# Designing a nanobody against 8-oxo-dGTP diphosphatase

The target, 8-oxo-dGTP diphosphatase from Chloroflexota: MGRADQGNVAGRWAVIPRVLCFLFRGDQVLLLQRSPERKIFPGRYNGLGGHVEPGEDLRTAARRELAEEAGIPVEALRLAGLITVDTGTSPGVLVAVFVGETSGEPTRSTPEGTLVWMPISQVLELPVVEDFPVLWPRVLRFRETGELFFLSYAYDAQDHLIFQEG

The starting nanobody, numbered sequentially rather than by an antibody scheme: QVQLVESGGGMVQPGGSLRLSCAASGFTISRGYMSWVRRAPGKGPEWVSTIYSNGGTTSYAESVEGRFTISRDNAKNTLYLQMNSLKPEDTALYYCAKEREVLGILLRVYWGQGTQVTVSS

Nothing here is measured; all structures and binding effects are computed predictions.

## 1. Tyrosine 52 to leucine

The binder's Tyr52, in CDR2, rests against target Pro127. Where does a leucine mutant stand relative to the starting design?

Predicted binding is level, so tyrosine stays. Leucine also reaches Pro127, suggesting that this contact needs no aromatic ring.

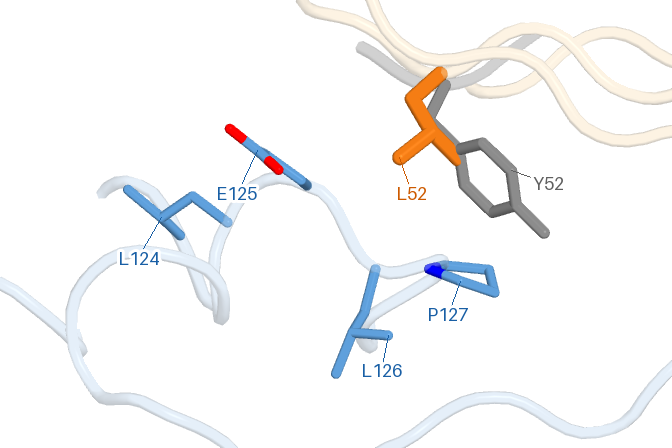
Tyrosine 52 (gray, old binder overlaid on the new pose) to leucine (orange), with target Leu124 through Pro127 in blue. The close-ups each come from a single predicted structure, whose polar contacts are dashed; only those that persist from model to model count as bonds in the text.

## 2. Alanine 97 to tyrosine

At the base of CDR3, Ala97 touches target Phe41. Would a tyrosine mutant outcompete the starting design?

No, it is predicted to lose badly. Its pose is uncertain, but there may be no room for a large ring.

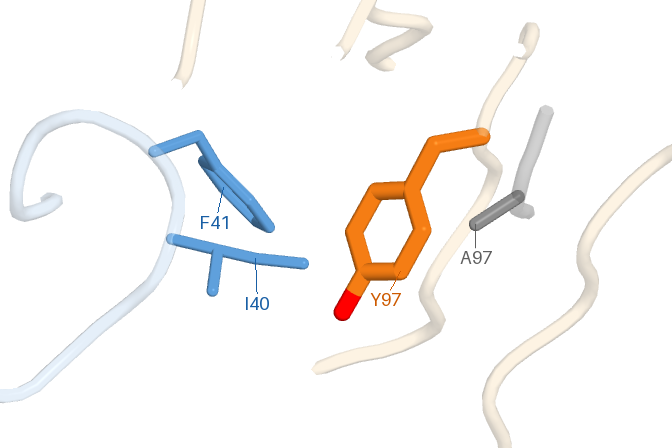
Alanine 97 to tyrosine, with target Ile40 and Phe41.

## 3. Valine 102 to tyrosine

CDR3's Val102 nestles among target Val85, Asp131, Tyr153 and Leu161. Does tyrosine here compromise binding?

Yes, predicted binding weakens. The mutant cannot be placed reliably; plausibly, tyrosine overfills the pocket.

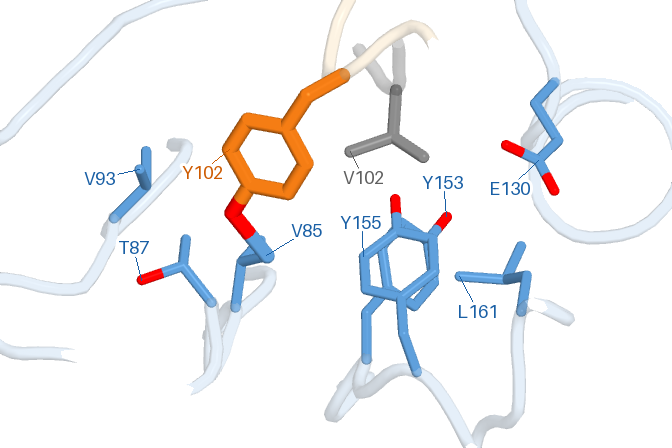
Valine 102 to tyrosine, with target Val85, Tyr153 and Leu161.

## 4. Leucine 103 to serine

CDR3's Leu103 lies against target Ile83, Val95, Asp131 and Tyr153. Which binds more strongly, a serine mutant or the starting design?

The starting design is predicted to. Serine keeps the backbone hydrogen bonds to target Asn46 and Asp131 and adds another bond to Asp131, but loses the packing. Nonpolar bulk apparently matters more here.

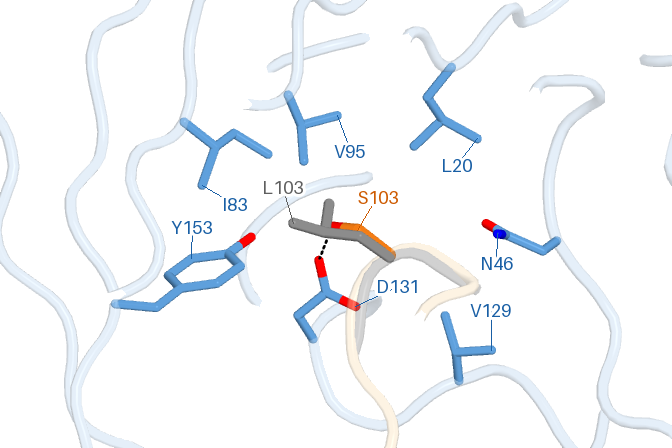
Leucine 103 to serine, with target Ile83, Val95, Asp131 and Tyr153.

## 5. Glycine 26 to alanine

CDR1's Gly26 only grazes target Ala157, Gln158 and Asp159. Does an alanine mutant gain or lose affinity?

It loses predicted affinity. No dependable pose emerges, so contacts cannot explain why; perhaps the loop needs glycine's flexibility.

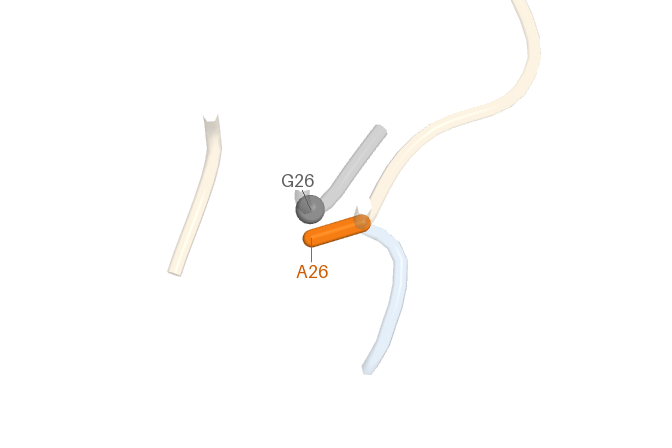
Glycine 26 to alanine, with no target residue near enough to draw.

## 6. Arginine 100 to asparagine

CDR3's Arg100 forms a salt bridge with target Asp159, touches Tyr155 and hydrogen-bonds to Thr87's backbone. Does binding drop with asparagine?

No, predicted binding climbs, making this the best design so far. Asn100 still touches Tyr155 and now hydrogen-bonds to Asp159, while binder Arg31, Tyr33 and Asn54 gain bonds to the target's backbone. A shorter side chain may let the binder settle better.

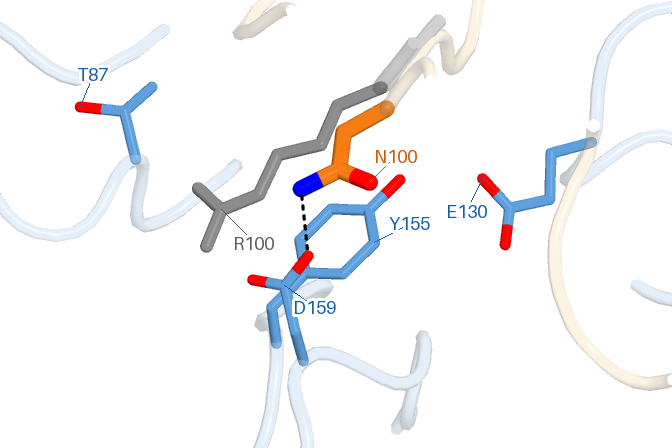
Arginine 100 to asparagine, with target Thr87, Tyr155 and Asp159.

## 7. Glutamate 101 to alanine

CDR3's Glu101 pairs with target Arg34 and Arg44 and touches Val129. Where does an alanine mutant stand against the best design so far?

It falls behind in predicted binding. A backbone bond to target Glu130 survives, but the packing and both salt bridges vanish, as do the three bonds just gained elsewhere. The negative charge likely anchors the loop.

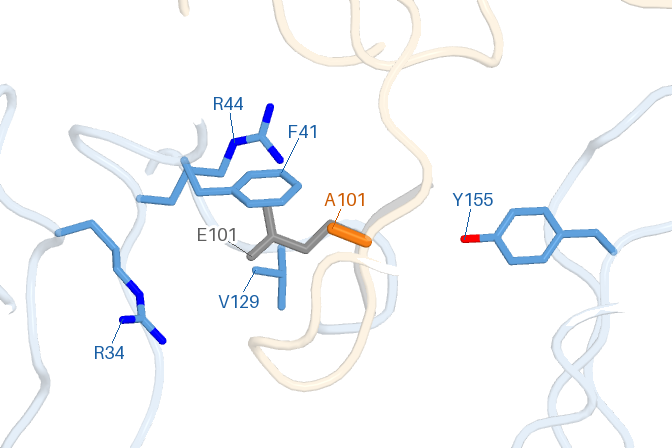
Glutamate 101 to alanine, with target Arg34, Arg44 and Val129.

## 8. Isoleucine 105 to threonine

CDR3's Ile105 leans on target Arg18 and Val93. Would a threonine mutant outcompete the best design so far?

No, it is expected to lose by a wide margin. Its placement is unresolved, but the smaller, more polar threonine probably covers this patch poorly.

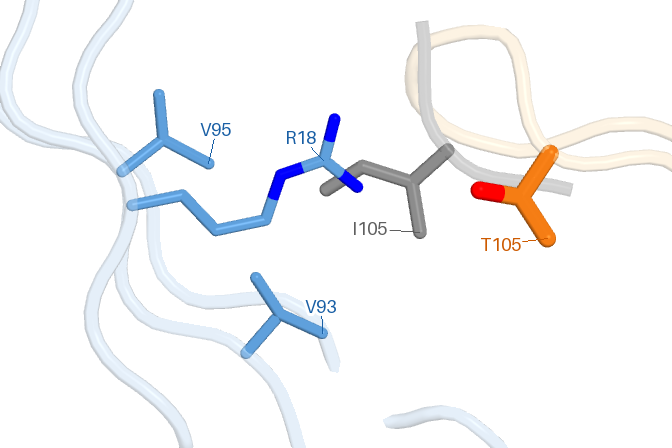
Isoleucine 105 to threonine, with target Arg18, Val93 and Val95.

## 9. Glutamate 99 to isoleucine

CDR3's Glu99 touches target Phe41 and forms a salt bridge with Arg44. Does isoleucine compromise binding?

No, predicted binding roughly matches, and glutamate stays. Isoleucine loses the bridge but keeps the Phe41 contact, and binder Trp111 regains contact with target Ile40. This bridge seems replaceable.

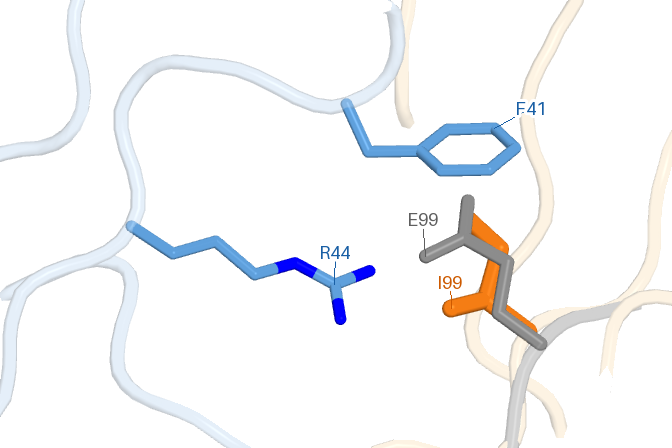
Glutamate 99 to isoleucine, with target Phe41 and Arg44.

## 10. Tyrosine 33 to threonine

CDR1's Tyr33 hydrogen-bonds to the backbone of target Val128 and Val129 and presses against Val129 and Glu130. Which binds more strongly, a threonine mutant or the best design so far?

The mutant is predicted to be stronger, and the swap is kept. Thr33 gives up those contacts and merely brushes target Arg44. The contacts do not explain the gain, though removing the ring may relieve crowding.

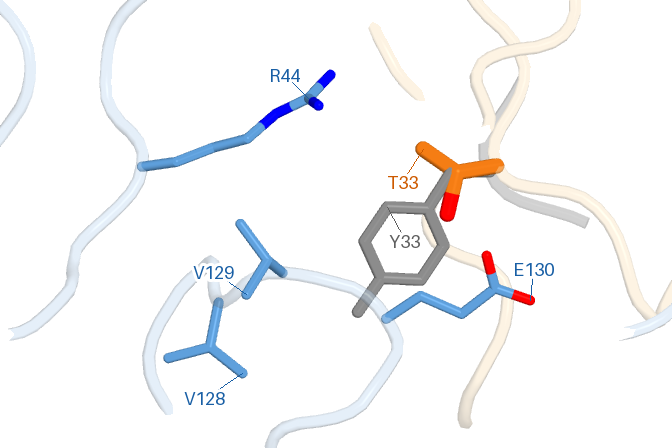
Tyrosine 33 to threonine, with target Arg44, Val128, Val129 and Glu130.

## 11. Threonine 28 to tyrosine

CDR1's Thr28 hydrogen-bonds through its backbone to target His160. Does a tyrosine mutant gain or lose affinity?

Neither, by prediction, so threonine remains. Tyrosine preserves the bond and adds packing against His160, apparently to little effect.

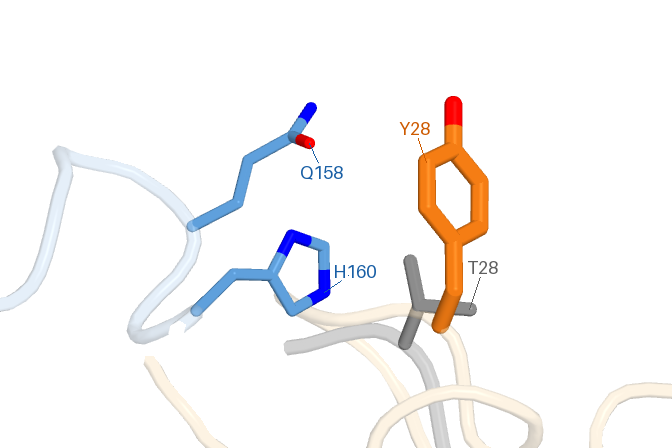
Threonine 28 to tyrosine, with target Gln158 and His160.

## 12. Asparagine 100 to serine

CDR3's Asn100 touches target Tyr155 and hydrogen-bonds to Asp159. Does binding drop with serine?

No, computed binding holds steady, and asparagine stays. Serine bonds to target Glu130 and Tyr155 instead, while binder Arg108 pairs with Asp159. Either compact polar residue seems to suit this spot.

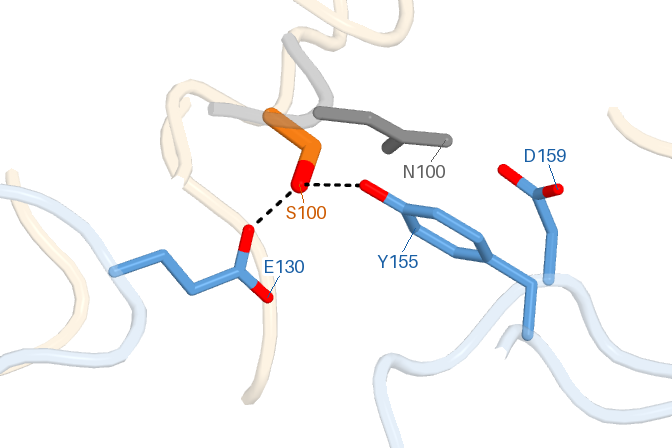
Asparagine 100 to serine, with target Glu130, Tyr155 and Asp159.

## 13. Serine 35 to lysine

CDR1's Ser35 sits against target Phe41. Where does a lysine mutant stand relative to the best design so far?

It is predicted to trail far behind. Lysine still touches Phe41, but binder Glu99 no longer does, and binder Tyr52 loses a hydrogen bond to target Arg44. A long, positive side chain may crowd the site and repel that arginine.

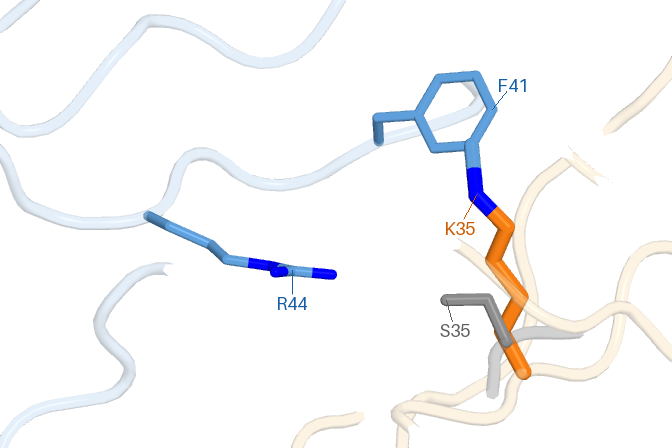
Serine 35 to lysine, with target Phe41 and Arg44.

## 14. Threonine 57 to isoleucine

CDR2's Thr57 has no lasting contact with the target. Would an isoleucine mutant outcompete the best design so far?

Yes, it is predicted to, and the swap carries forward. Ile57 reaches target Glu125 and Pro127. The added nonpolar contact plausibly outweighs a lost hydrogen bond between binder Tyr52 and target Arg44.

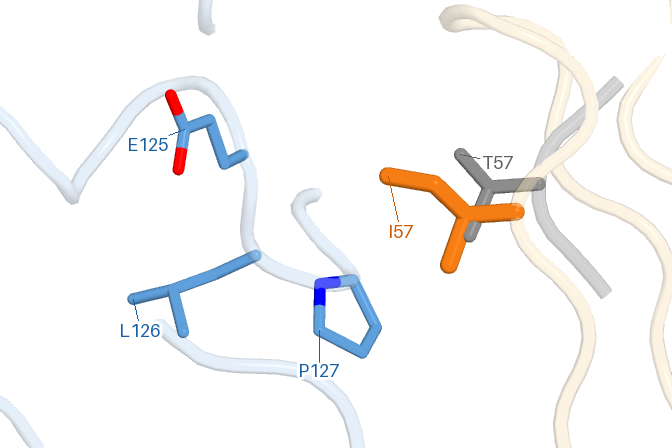
Threonine 57 to isoleucine, with target Glu125, Leu126 and Pro127.

## 15. Threonine 50 to glutamate

CDR2's Thr50 makes only glancing contact with target Arg44. Does glutamate compromise binding?

Yes, predicted binding falls sharply, despite a new salt bridge to Arg44. The contacts leave this unexplained; burying another charge where binder Glu99 and Glu101 already engage that arginine may be costly.

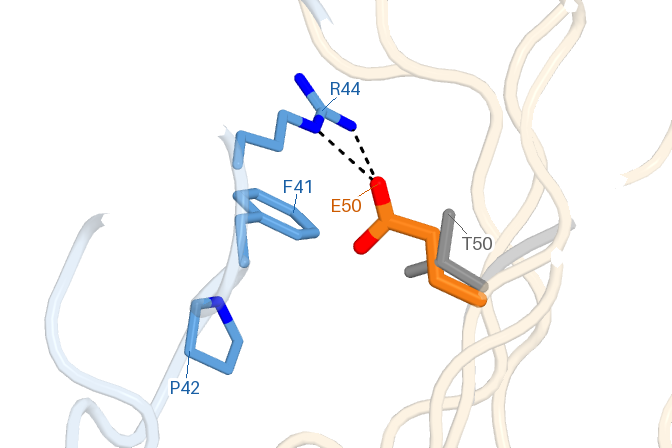
Threonine 50 to glutamate, with target Phe41, Pro42 and Arg44.

## 16. Valine 102 to isoleucine

CDR3's Val102 still contacts target Val85, Asp131, Tyr153 and Leu161. Which binds more strongly, an isoleucine mutant or the best design so far?

The prediction favors keeping valine. Isoleucine adds contact with target Tyr155, but binder Glu101 loses its bridge to target Arg34, and binder Leu107 leaves Val85. As with tyrosine, extra bulk may displace the loop.

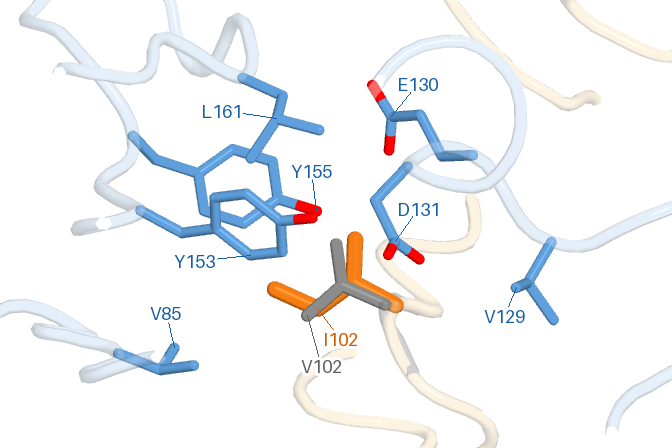
Valine 102 to isoleucine, with target Val85, Tyr153, Tyr155 and Leu161.

## What this target wants from a binder

The best design overall combines arginine 100 to asparagine, tyrosine 33 to threonine and threonine 57 to isoleucine. It is predicted to bind far better than the start, with a confidently modelled interface.

Its sequence: QVQLVESGGGMVQPGGSLRLSCAASGFTISRGTMSWVRRAPGKGPEWVSTIYSNGGITSYAESVEGRFTISRDNAKNTLYLQMNSLKPEDTALYYCAKENEVLGILLRVYWGQGTQVTVSS

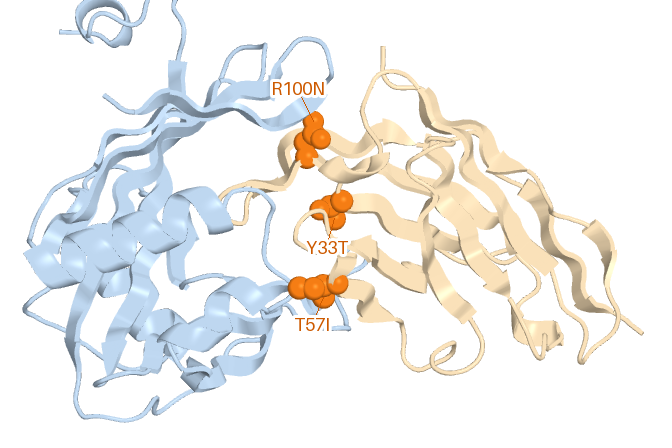
The final complex, with the target pale blue, the binder pale orange and the changed side chains as orange spheres.

The predictions favor an interface carried by the binder's CDR3: a compact polar residue at 100, glutamate at 101 to meet target Arg34 and Arg44, valine rather than something larger at 102, and substantial hydrophobic side chains at 103 and 105. Elsewhere on the binder, they favor threonine over tyrosine at 33, a nonpolar residue at 57 beside target Pro127, glycine at 26, and small residues at 35 and 97 against target Phe41. Binder positions 28, 52 and 99 tolerate the one alternative tried at each.

They argue against adding bulk in tight spaces, making the hydrophobic anchors polar, and placing lysine at 35 or glutamate at 50. An extra contact does not by itself improve predicted binding: the side chain must also suit the space and charges around it.